# Designing a Minibinder Against a PTS EIIA Type-2 Domain-Containing Protein

The target was the PTS EIIA type-2 domain-containing protein from a Planctomycetota bacterium.

Target sequence: MARRVICWPSQDPLLNTVALVEHLTAADVLLAPKVAHKWELIDRMVECMVASGSLDAGMEEAAKAALVEREKSVSTGMEHGIAVPHAALDDLDCLKVAMGLIPAGLEFQSVDGKPAQIVILLLVPKKEKVLHLATLTEVARRLGSADFRARLLAVQDGEAAVACWA

Starting binder sequence: QSLIDVILDLISSLFPRNKEVADKFKKIIFDIAMSGGNIDKSTLRSYKDDFDALFEDSGLDPLSAIILREALRVLIDEIEENQ

Predicted complex (target, then binder):
């Protein structure tokens, strides 16, 4: 029987089993994108995943709508220049990840009032609620490190950005 | 591993030295899970408010706090989808 998403072995702690590097490609890293606001950034990140082939073109509108609806309910802008726009989608085969690196900062209505500099966009298969939480937990664990955030903001290309997550 | 078990384990991992606070969060999760979809909107709002009040008193960093808020939201979505 084929498994459609990451198999979650029962012996591993939840928090240590999601490897974002396996779901992020260099083509889905946006370095200093020219956008006016977070809604345009979200659109750009989804469009980037469609253009790269990471996200099926038939899912583009559903992905944008779900991300915007989730972000409107409660902002995903956190402390330390982090934002995690995310949504669950029907018919998604696996976790989809895009990353925006914006050293100048972008307004994200963050909890500390400061602009977002590292934006991790997540699309999760709707039936995979455990994966949903595990993925957010791993993002928070990695981005909780000031050294890791500094390394990400110093990268010069998408390949270096992806390599930071390894 | 069930979604409820994952959430309860997550709460334990976030409060390794404060069992009293962890147990309060777990009770809210358990009460929502045991409602079986019989929860009305005002009762659900009260659980969300109780959760937020505990969070304000918990000392959690904002990143951990968003994970707990998503845990609550994901649980509620699961219950509503299974009705």
């Amino acid at each position: 029987m084929a498994r459609r998403v990451i198999c979650w072995p029962s012996q591993d702690p939840l928090l240590n089993t999601v490897a974002l590097v396996e779901h992020l490609t260099a083509a889905d890293v946006l370095l200093a994108p020219k956008v006016a606001h977070k809604w345009e950034l979200i659109d750009r990140m989804v469009e980037c995943m469609v253009a790269s082939g990471s996200l099926d073109a038939g899912m583009e509108e559903a992905a944008k709508a779900a991300l915007v609806e989730r972000e409107k309910s409660v902002s995903t802008g956190m402390e330390h220049g982090i934002a995690v726009p995310h949504a669950a989608l029907d018919d998604l085969d696996c976790l989809k990840v895009a990353m925006g690196l914006i050293p100048a900062g972008l307004e994200f209505q963050s909890v500390d009032g400061k602009p977002a500099q590292i934006v991790i966009l997540l699309l999760v298969p709707k039936k995979e609620k455990v994966l949903h939480l595990a993925t957010l937990t791993e993002v928070a664990r990695r981005l909780g490190s000031a050294d890791f955030r500094a390394r990400l903001l110093a990268v010069q290309d998408g390949e270096a950005a992806v390599a930071c997550w390894a | 591993q069930s979604l409820i078990d994952v959430i309860l384990d997550l709460i334990s991992s976030l409060f390794p030295r404060n069992k009293e606070v962890a147990d309060k969060f777990k009770k809210i999760i358990f009460d929502i899970a045991m409602s079986g979809g019989n929860i009305d909107k005002s009762t659900l709002r009260s659980y969300k408010d109780d959760f937020d009040a505990l969070f304000e008193d918990s000392g959690l960093d904002p990143l951990s706090a968003i994970i707990l808020r998503e845990a609550l939201r994901v649980l509620i979505d699961e219950i509503e989808e299974n009705q």

Every structure and every binding outcome below was computed by a model scoring predicted interfaces; none was measured.

## L3K and E81D

L3 sat in the binder's first helix, against the target's K129 and V130. E81, near the end of the binder's fourth helix, formed a salt bridge with the target's K129. L3K replaced a greasy side chain with a positively charged one, and E81D kept the acid but shortened it.

The binder with L3K and E81D was a far weaker predicted hit than the parent, so the parent was kept. The model placed neither new side chain reliably, leaving no new contacts to read. A plausible reason is that K3 brought positive charge towards the target's K129, which is also positive. The two substitutions were not separated.

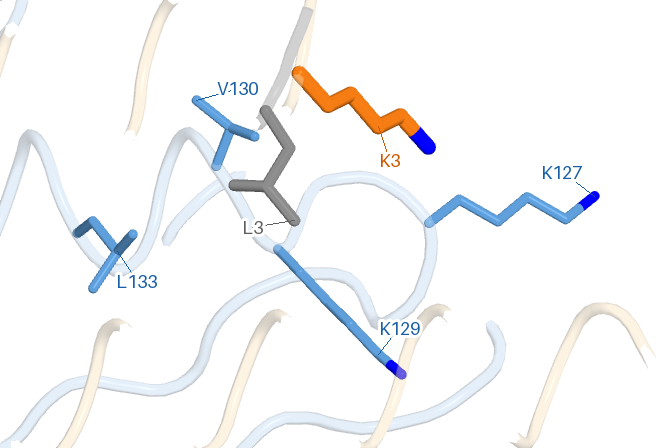
L3K, with the old side chain in gray, the new one in orange, and the target's K127, K129, V130 and L133 in blue. Throughout, dashed lines are the polar contacts of just the one model drawn; only those that persist from model to model count as bonds in the text.

## I4A, P62A, I67V and L72F

I4 in helix 1 and L72 in helix 4 had no steady contact with the target. P62, at the start of helix 4, rested on the target's E79, and I67, further along that helix, packed against the target's L136, T137 and A140. Three of the substitutions trimmed side chains, while L72F introduced an aromatic ring.

Relative to the parent, this set was predicted to leave complex formation with the target about unaffected, and it was not carried forward. A62 still met E79. V67 kept L136 and T137 but lost A140, as might be expected of a shorter side chain. The binder's E70 gained a hydrogen bond to the target's H132.

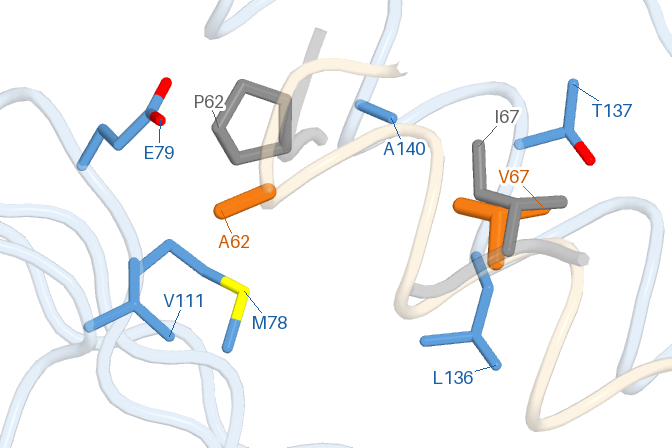
I67V and P62A, drawn with the target's M78, E79, V111, L136, T137 and A140.

## E70Q and E81R

E70, midway along helix 4, made a salt bridge with the target's R70 and a hydrogen bond to its H86, and also lay against H86 and L136. E81 paired with the target's K129. E70Q removed a negative charge; E81R reversed one.

The predicted affinity of the E70Q and E81R variant, set against the parent, came out far behind, and the parent stood. Neither new side chain had a trustworthy position. The likely reason is charge: Q70 could no longer form a salt bridge with R70, and R81 would have faced K129 with like charge. Their separate shares are unknown.

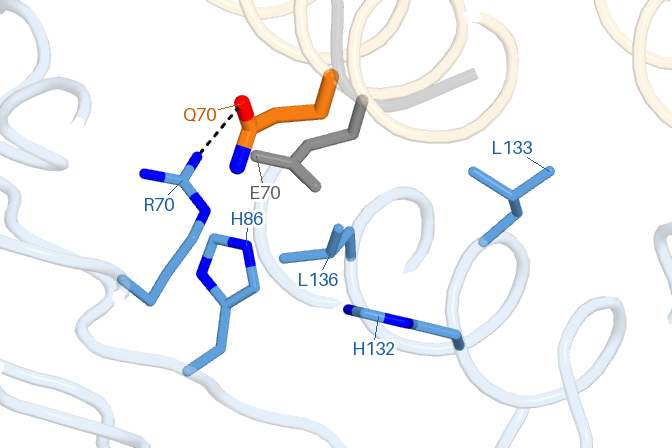
E70Q, drawn with the target's R70, H86, H132, L133 and L136.

## V6F and E70Q

V6, in helix 1, touched the target's V130. V6F put a much larger aromatic side chain there. E70Q again removed the acid that faced the target's R70 and H86.

Applied to this binder, V6F with E70Q was predicted to be detrimental to binding the target, a plain loss, and the parent was retained. F6 reached more of the target, touching V130, L133 and A134. Q70 kept its hydrogen bond to H86 and lay against H132, L133 and L136, but the salt bridge with R70 was gone. The binder's R73 gained a hydrogen bond to the target's S73, while V74 lost H132. The missing charge pair may have outweighed the added contacts, though V6F could also have contributed to the loss.

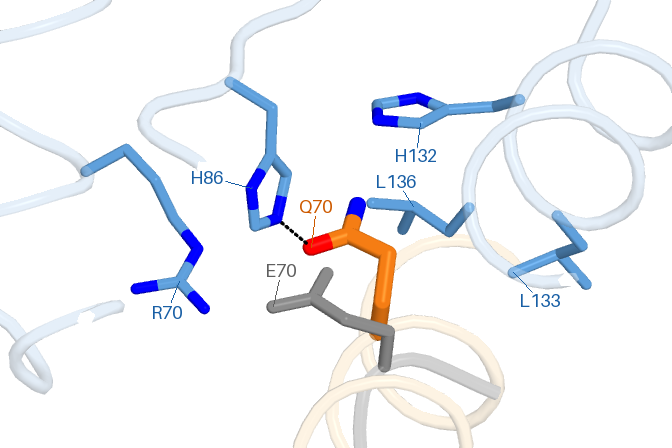
E70Q, here made alongside V6F, drawn with the target's R70, H86, H132, L133 and L136.

## L3A and L63V

L3 covered the target's K129 and V130 from helix 1. L63, in the first turns of helix 4, packed against the target's M78 and A140. Both substitutions kept a nonpolar side chain but made it smaller.

L3A and L63V versus the parent, on predicted binding: a large advantage to the parent, which therefore remained in place. No dependable contacts were modelled for A3 or V63. Less greasy surface at two places is a reasonable explanation, but the pair cannot show which position mattered more.

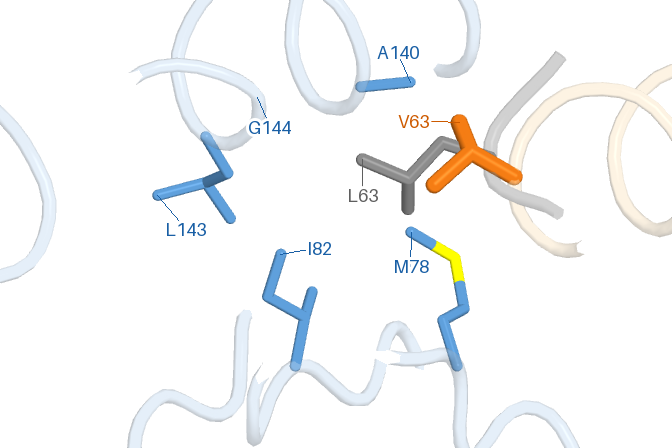
L63V, drawn with the target's M78, I82, A140, L143 and G144.

## I7M and P62D

I7, in helix 1, packed against the target's L133. P62 rested on the target's E79. I7M exchanged a branched side chain for a longer, flexible one, and P62D placed an acid at the start of helix 4.

The binding call for I7M with P62D was a prediction of greatly weakened binding relative to the parent, and neither substitution was kept. The variant's side chains could not be placed with confidence. D62 would probably have put negative charge beside the target's E79, itself an acid. The part played by I7M cannot be told apart.

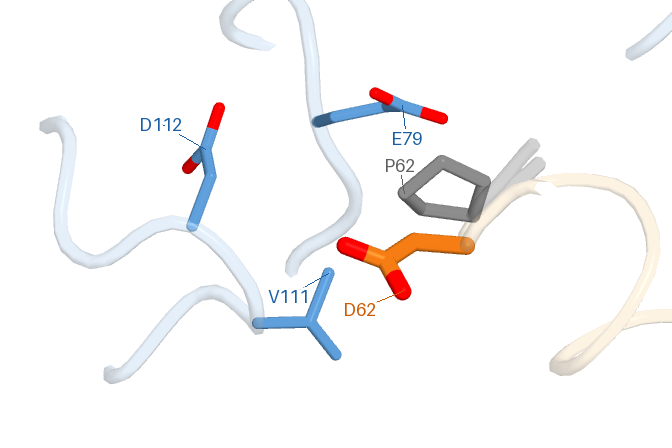
P62D, drawn with the target's E79, V111 and D112.

## V6I and V74P

V6 touched the target's V130. V74, in helix 4, lay against the target's K129 and H132. V6I was a small enlargement of a nonpolar side chain, while V74P put a proline within the helix.

The binder with V6I and V74P was a far weaker predicted hit than the parent, which stayed unchanged. No firm contacts were modelled at either position. Proline commonly disrupts a helix when placed inside it, so V74P is the more natural suspect, but V6I was not tested apart from it.

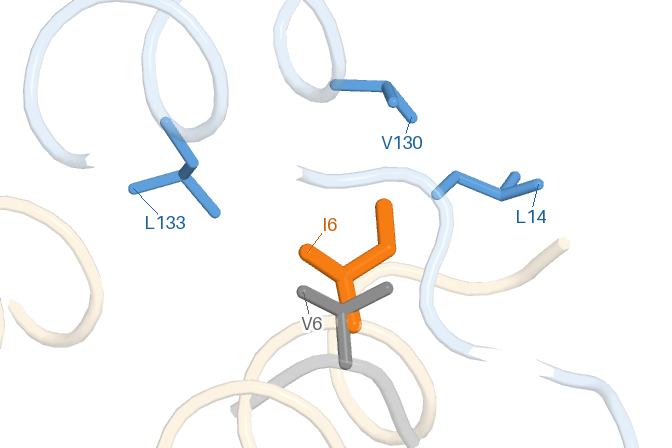
V6I, drawn with the target's L14, V130 and L133.

## P62Q, A71E, D77E and E81R

P62 met the target's E79, A71 sat against its L133, D77 only grazed its K129, and E81 formed a salt bridge with that same lysine. All four binder residues were in helix 4. The substitutions brought in a polar amide, an acid in place of a small nonpolar residue, a longer acid, and a reversed charge.

Relative to the parent, the set was predicted to disfavor complex formation with the target strongly, and it was dropped. The model gave no reliable view of the new contacts. Two likely problems were a charged E71 facing the greasy L133 and a positive R81 near K129. With four changes made together, none can be singled out.

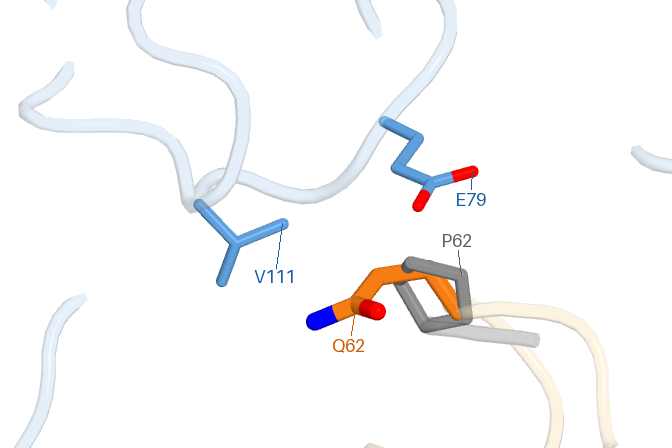
P62Q, drawn with the target's E79 and V111.

## P62A, I67V, L72I and V74L

P62A and I67V appeared again, at the positions facing the target's E79 and its L136, T137 and A140. L72, which had no steady target contact, became isoleucine. V74, against the target's K129 and H132, became the larger leucine.

The predicted affinity of this variant, set against the parent, came out ahead. All four substitutions were carried forward, and the variant became the new parent. A62 touched M78 as well as E79, V67 kept L136 and T137, and L74 held K129 and H132 while adding L133. The binder's L10 also met L133. The larger nonpolar side chain at 74 may have helped, but the gain belongs to the set.

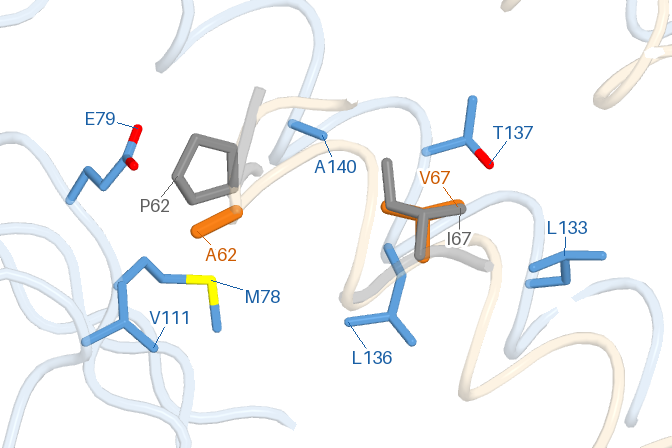
I67V and P62A, drawn with the target's M78, E79, V111, L133, L136, T137 and A140.

## Q1K and A71F

Q1, in the loop at the start of the binder, lay at the fringe of the target's L15 and V130. A71 sat against the target's L133. Q1K added a positive charge, and A71F put a bulky ring where there had been a single methyl group.

Applied to this binder, Q1K with A71F was predicted to be strongly detrimental to binding the target, and the parent was left alone. Neither new residue was placed with confidence. F71 may have been too large for the space beside L133, though Q1K was not ruled out as a cause.

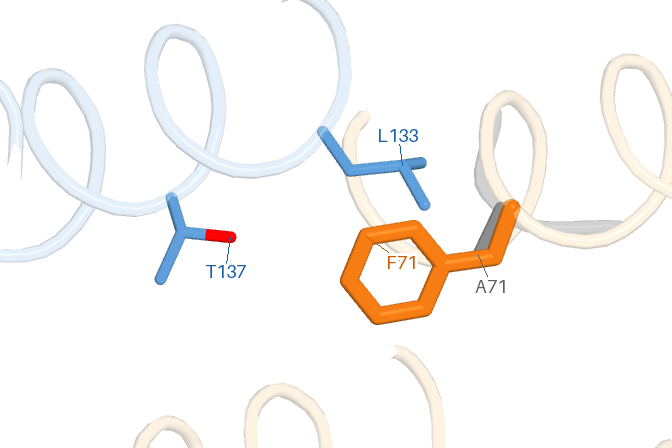
A71F, drawn with the target's L133 and T137.

## V6A and I66M

In the current parent, V6 touched the target's L14, V130 and L133. I66, in helix 4, packed against the target's T76, M78 and H86. V6A cut the first side chain down to a methyl group, and I66M replaced a branched side chain with a longer, flexible one.

V6A and I66M versus the parent, on predicted binding: a large advantage to the variant. Both substitutions were kept, giving a new parent. A6 made only slight contact with V130 and L133. M66 lay against M78 and V84, and A62 gained a backbone hydrogen bond to E79 while losing M78. Methionine's flexibility may have suited this nonpolar patch, but the listed contacts do not account for so large a gain.

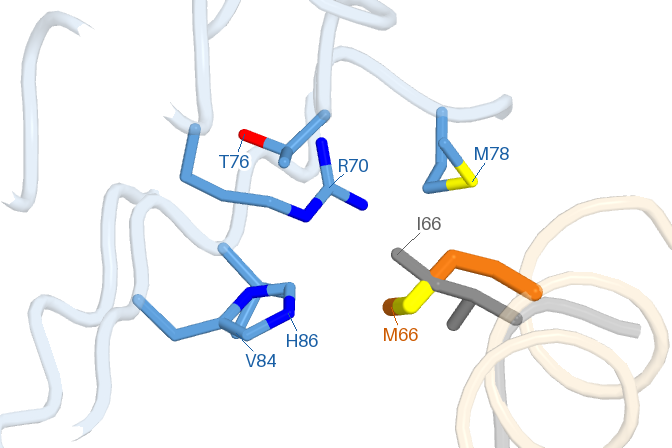
I66M, drawn with the target's R70, T76, M78, V84 and H86.

## A71G and D77E

A71 again sat against the target's L133, and D77 lay at the edge of its K129. A71G removed the last of the side chain at 71. D77E kept the negative charge and lengthened its reach.

The binding call for A71G with D77E was a prediction of improved binding relative to the parent, and both substitutions were carried forward. E77 packed against K129 and formed a salt bridge with it, as a longer acid plausibly could. G71 had only a faint contact with L133. Elsewhere, I7 gained L133 and L74 lost it, while the binder's R73 no longer sat close to the like-charged R70 of the target. The share owed to A71G is unclear.

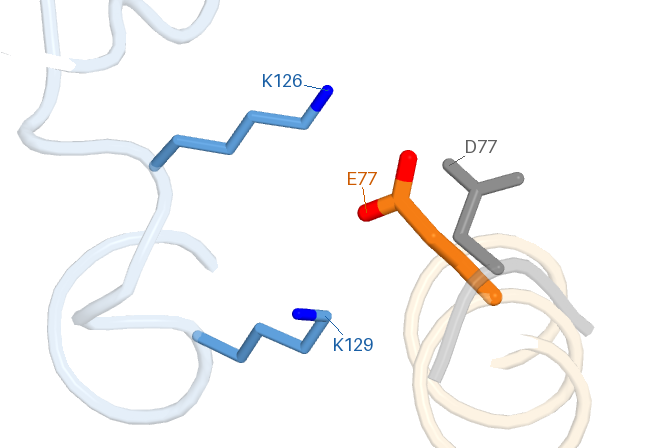
D77E, drawn with the target's K126 and K129.

## S13E and V21A

S13, in helix 1, and V21, in helix 2, had no steady contact with the target. S13E introduced a longer, charged side chain, and V21A a smaller nonpolar one.

The binder with S13E and V21A was a predicted hit comparable to the parent, so the parent was not replaced. E13 came to rest against the target's W8, and A21 still had no steady contact. The new contact brought no clear predicted benefit.

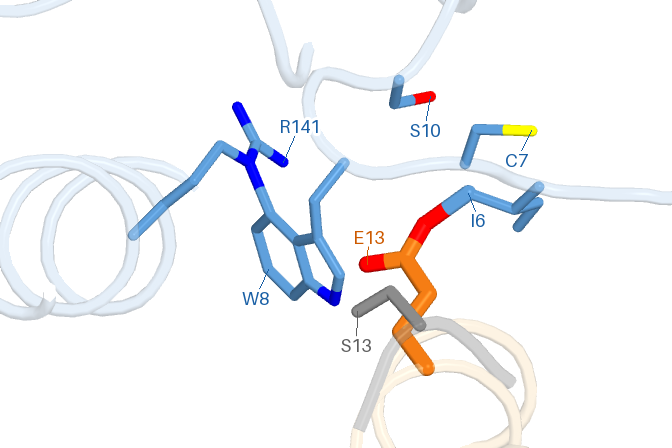
S13E, drawn with the target's I6, C7, W8, S10 and R141.

## I7V and D61S

I7 packed against the target's L133. D61, in the loop before helix 4, lay close to the target's E79, acid near acid. I7V shortened a nonpolar side chain, and D61S removed a charge.

Relative to the parent, I7V with D61S was predicted to leave complex formation with the target about unaffected, and neither was adopted. V7 had only light contact with L133, S61 lay at the edge of E79, and L63 gained a backbone hydrogen bond to E79. Relief from the like charges may have offset the thinner packing at 7.

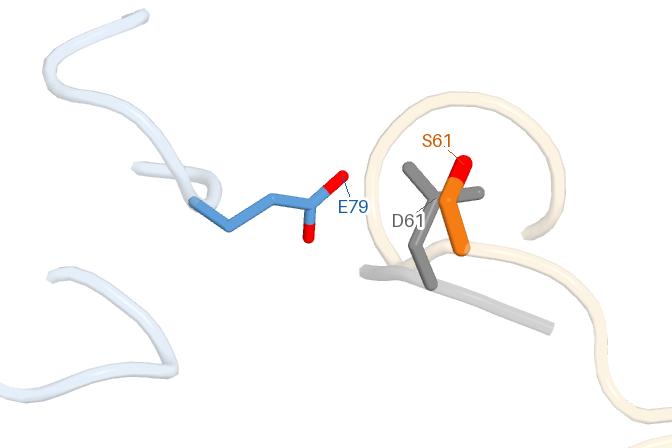
D61S, drawn with the target's E79.

## D61S and E78Q

D61S was made again beside the target's E79. E78, in helix 4, packed against the target's K129, and E78Q swapped its acid for a neutral amide of similar size.

The predicted affinity of the D61S and E78Q variant, set against the parent, came out about even, and the parent was kept. Q78 still packed against K129, and L63 again gained its backbone hydrogen bond to E79. The loss of charge at 78 may have mattered little because E77 and E81 also faced K129.

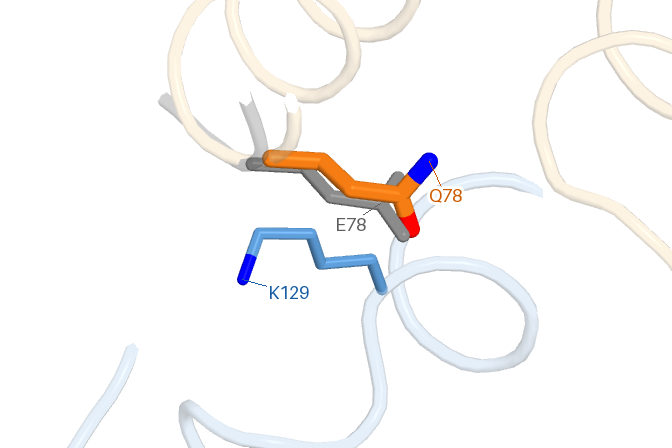
E78Q, drawn with the target's K129.

## The final design

The best design overall was the variant that added A71G and D77E. It carried V6A, P62A, I66M, I67V, A71G, L72I, V74L and D77E, and was predicted to bind far better than the starting design.

Final binder sequence: QSLIDAILDLISSLFPRNKEVADKFKKIIFDIAMSGGNIDKSTLRSYKDDFDALFEDSGLDALSAMVLREGIRLLIEEIEENQ

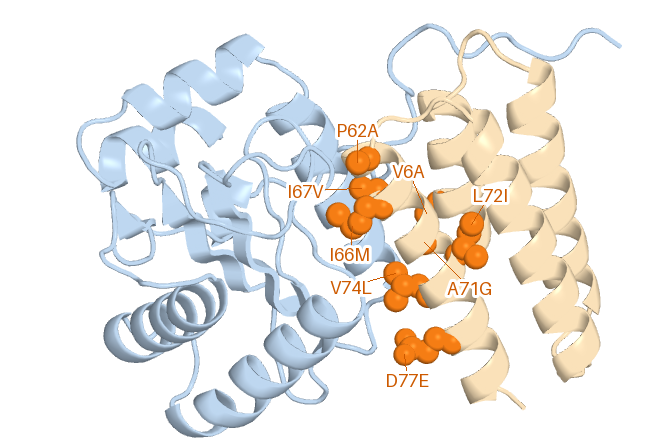
The whole final complex, with the target in pale blue, the binder in pale orange, and the side chains that differ from the start as orange spheres.

## What this target wants from a binder

The predictions favored a mostly nonpolar face on helices 1 and 4, with acids where the target is basic. At 3 and 63, leucine was the residue to keep: the smaller or charged replacements tried there all fell in losing pairs. Position 7 suited a branched nonpolar side chain, with valine tolerated alongside D61S. At 67, valine served, and at 74 leucine appeared in a winning set while proline appeared in a losing one. M66 arrived with the largest gain, but together with V6A.

Small residues were favored at 6, 62 and 71, where larger or charged ones appeared only in losing sets. E70, facing the target's R70 and H86, was best left as an acid, since both variants with E70Q lost. Near the target's K129, E81 was best kept and E77 looked useful, while 78 tolerated glutamine. The things to avoid were positive charge near K129, added negative charge near E79, and proline within helix 4. Because the substitutions were always made in combination, these remain predicted preferences for sets of changes, not proven effects of single residues.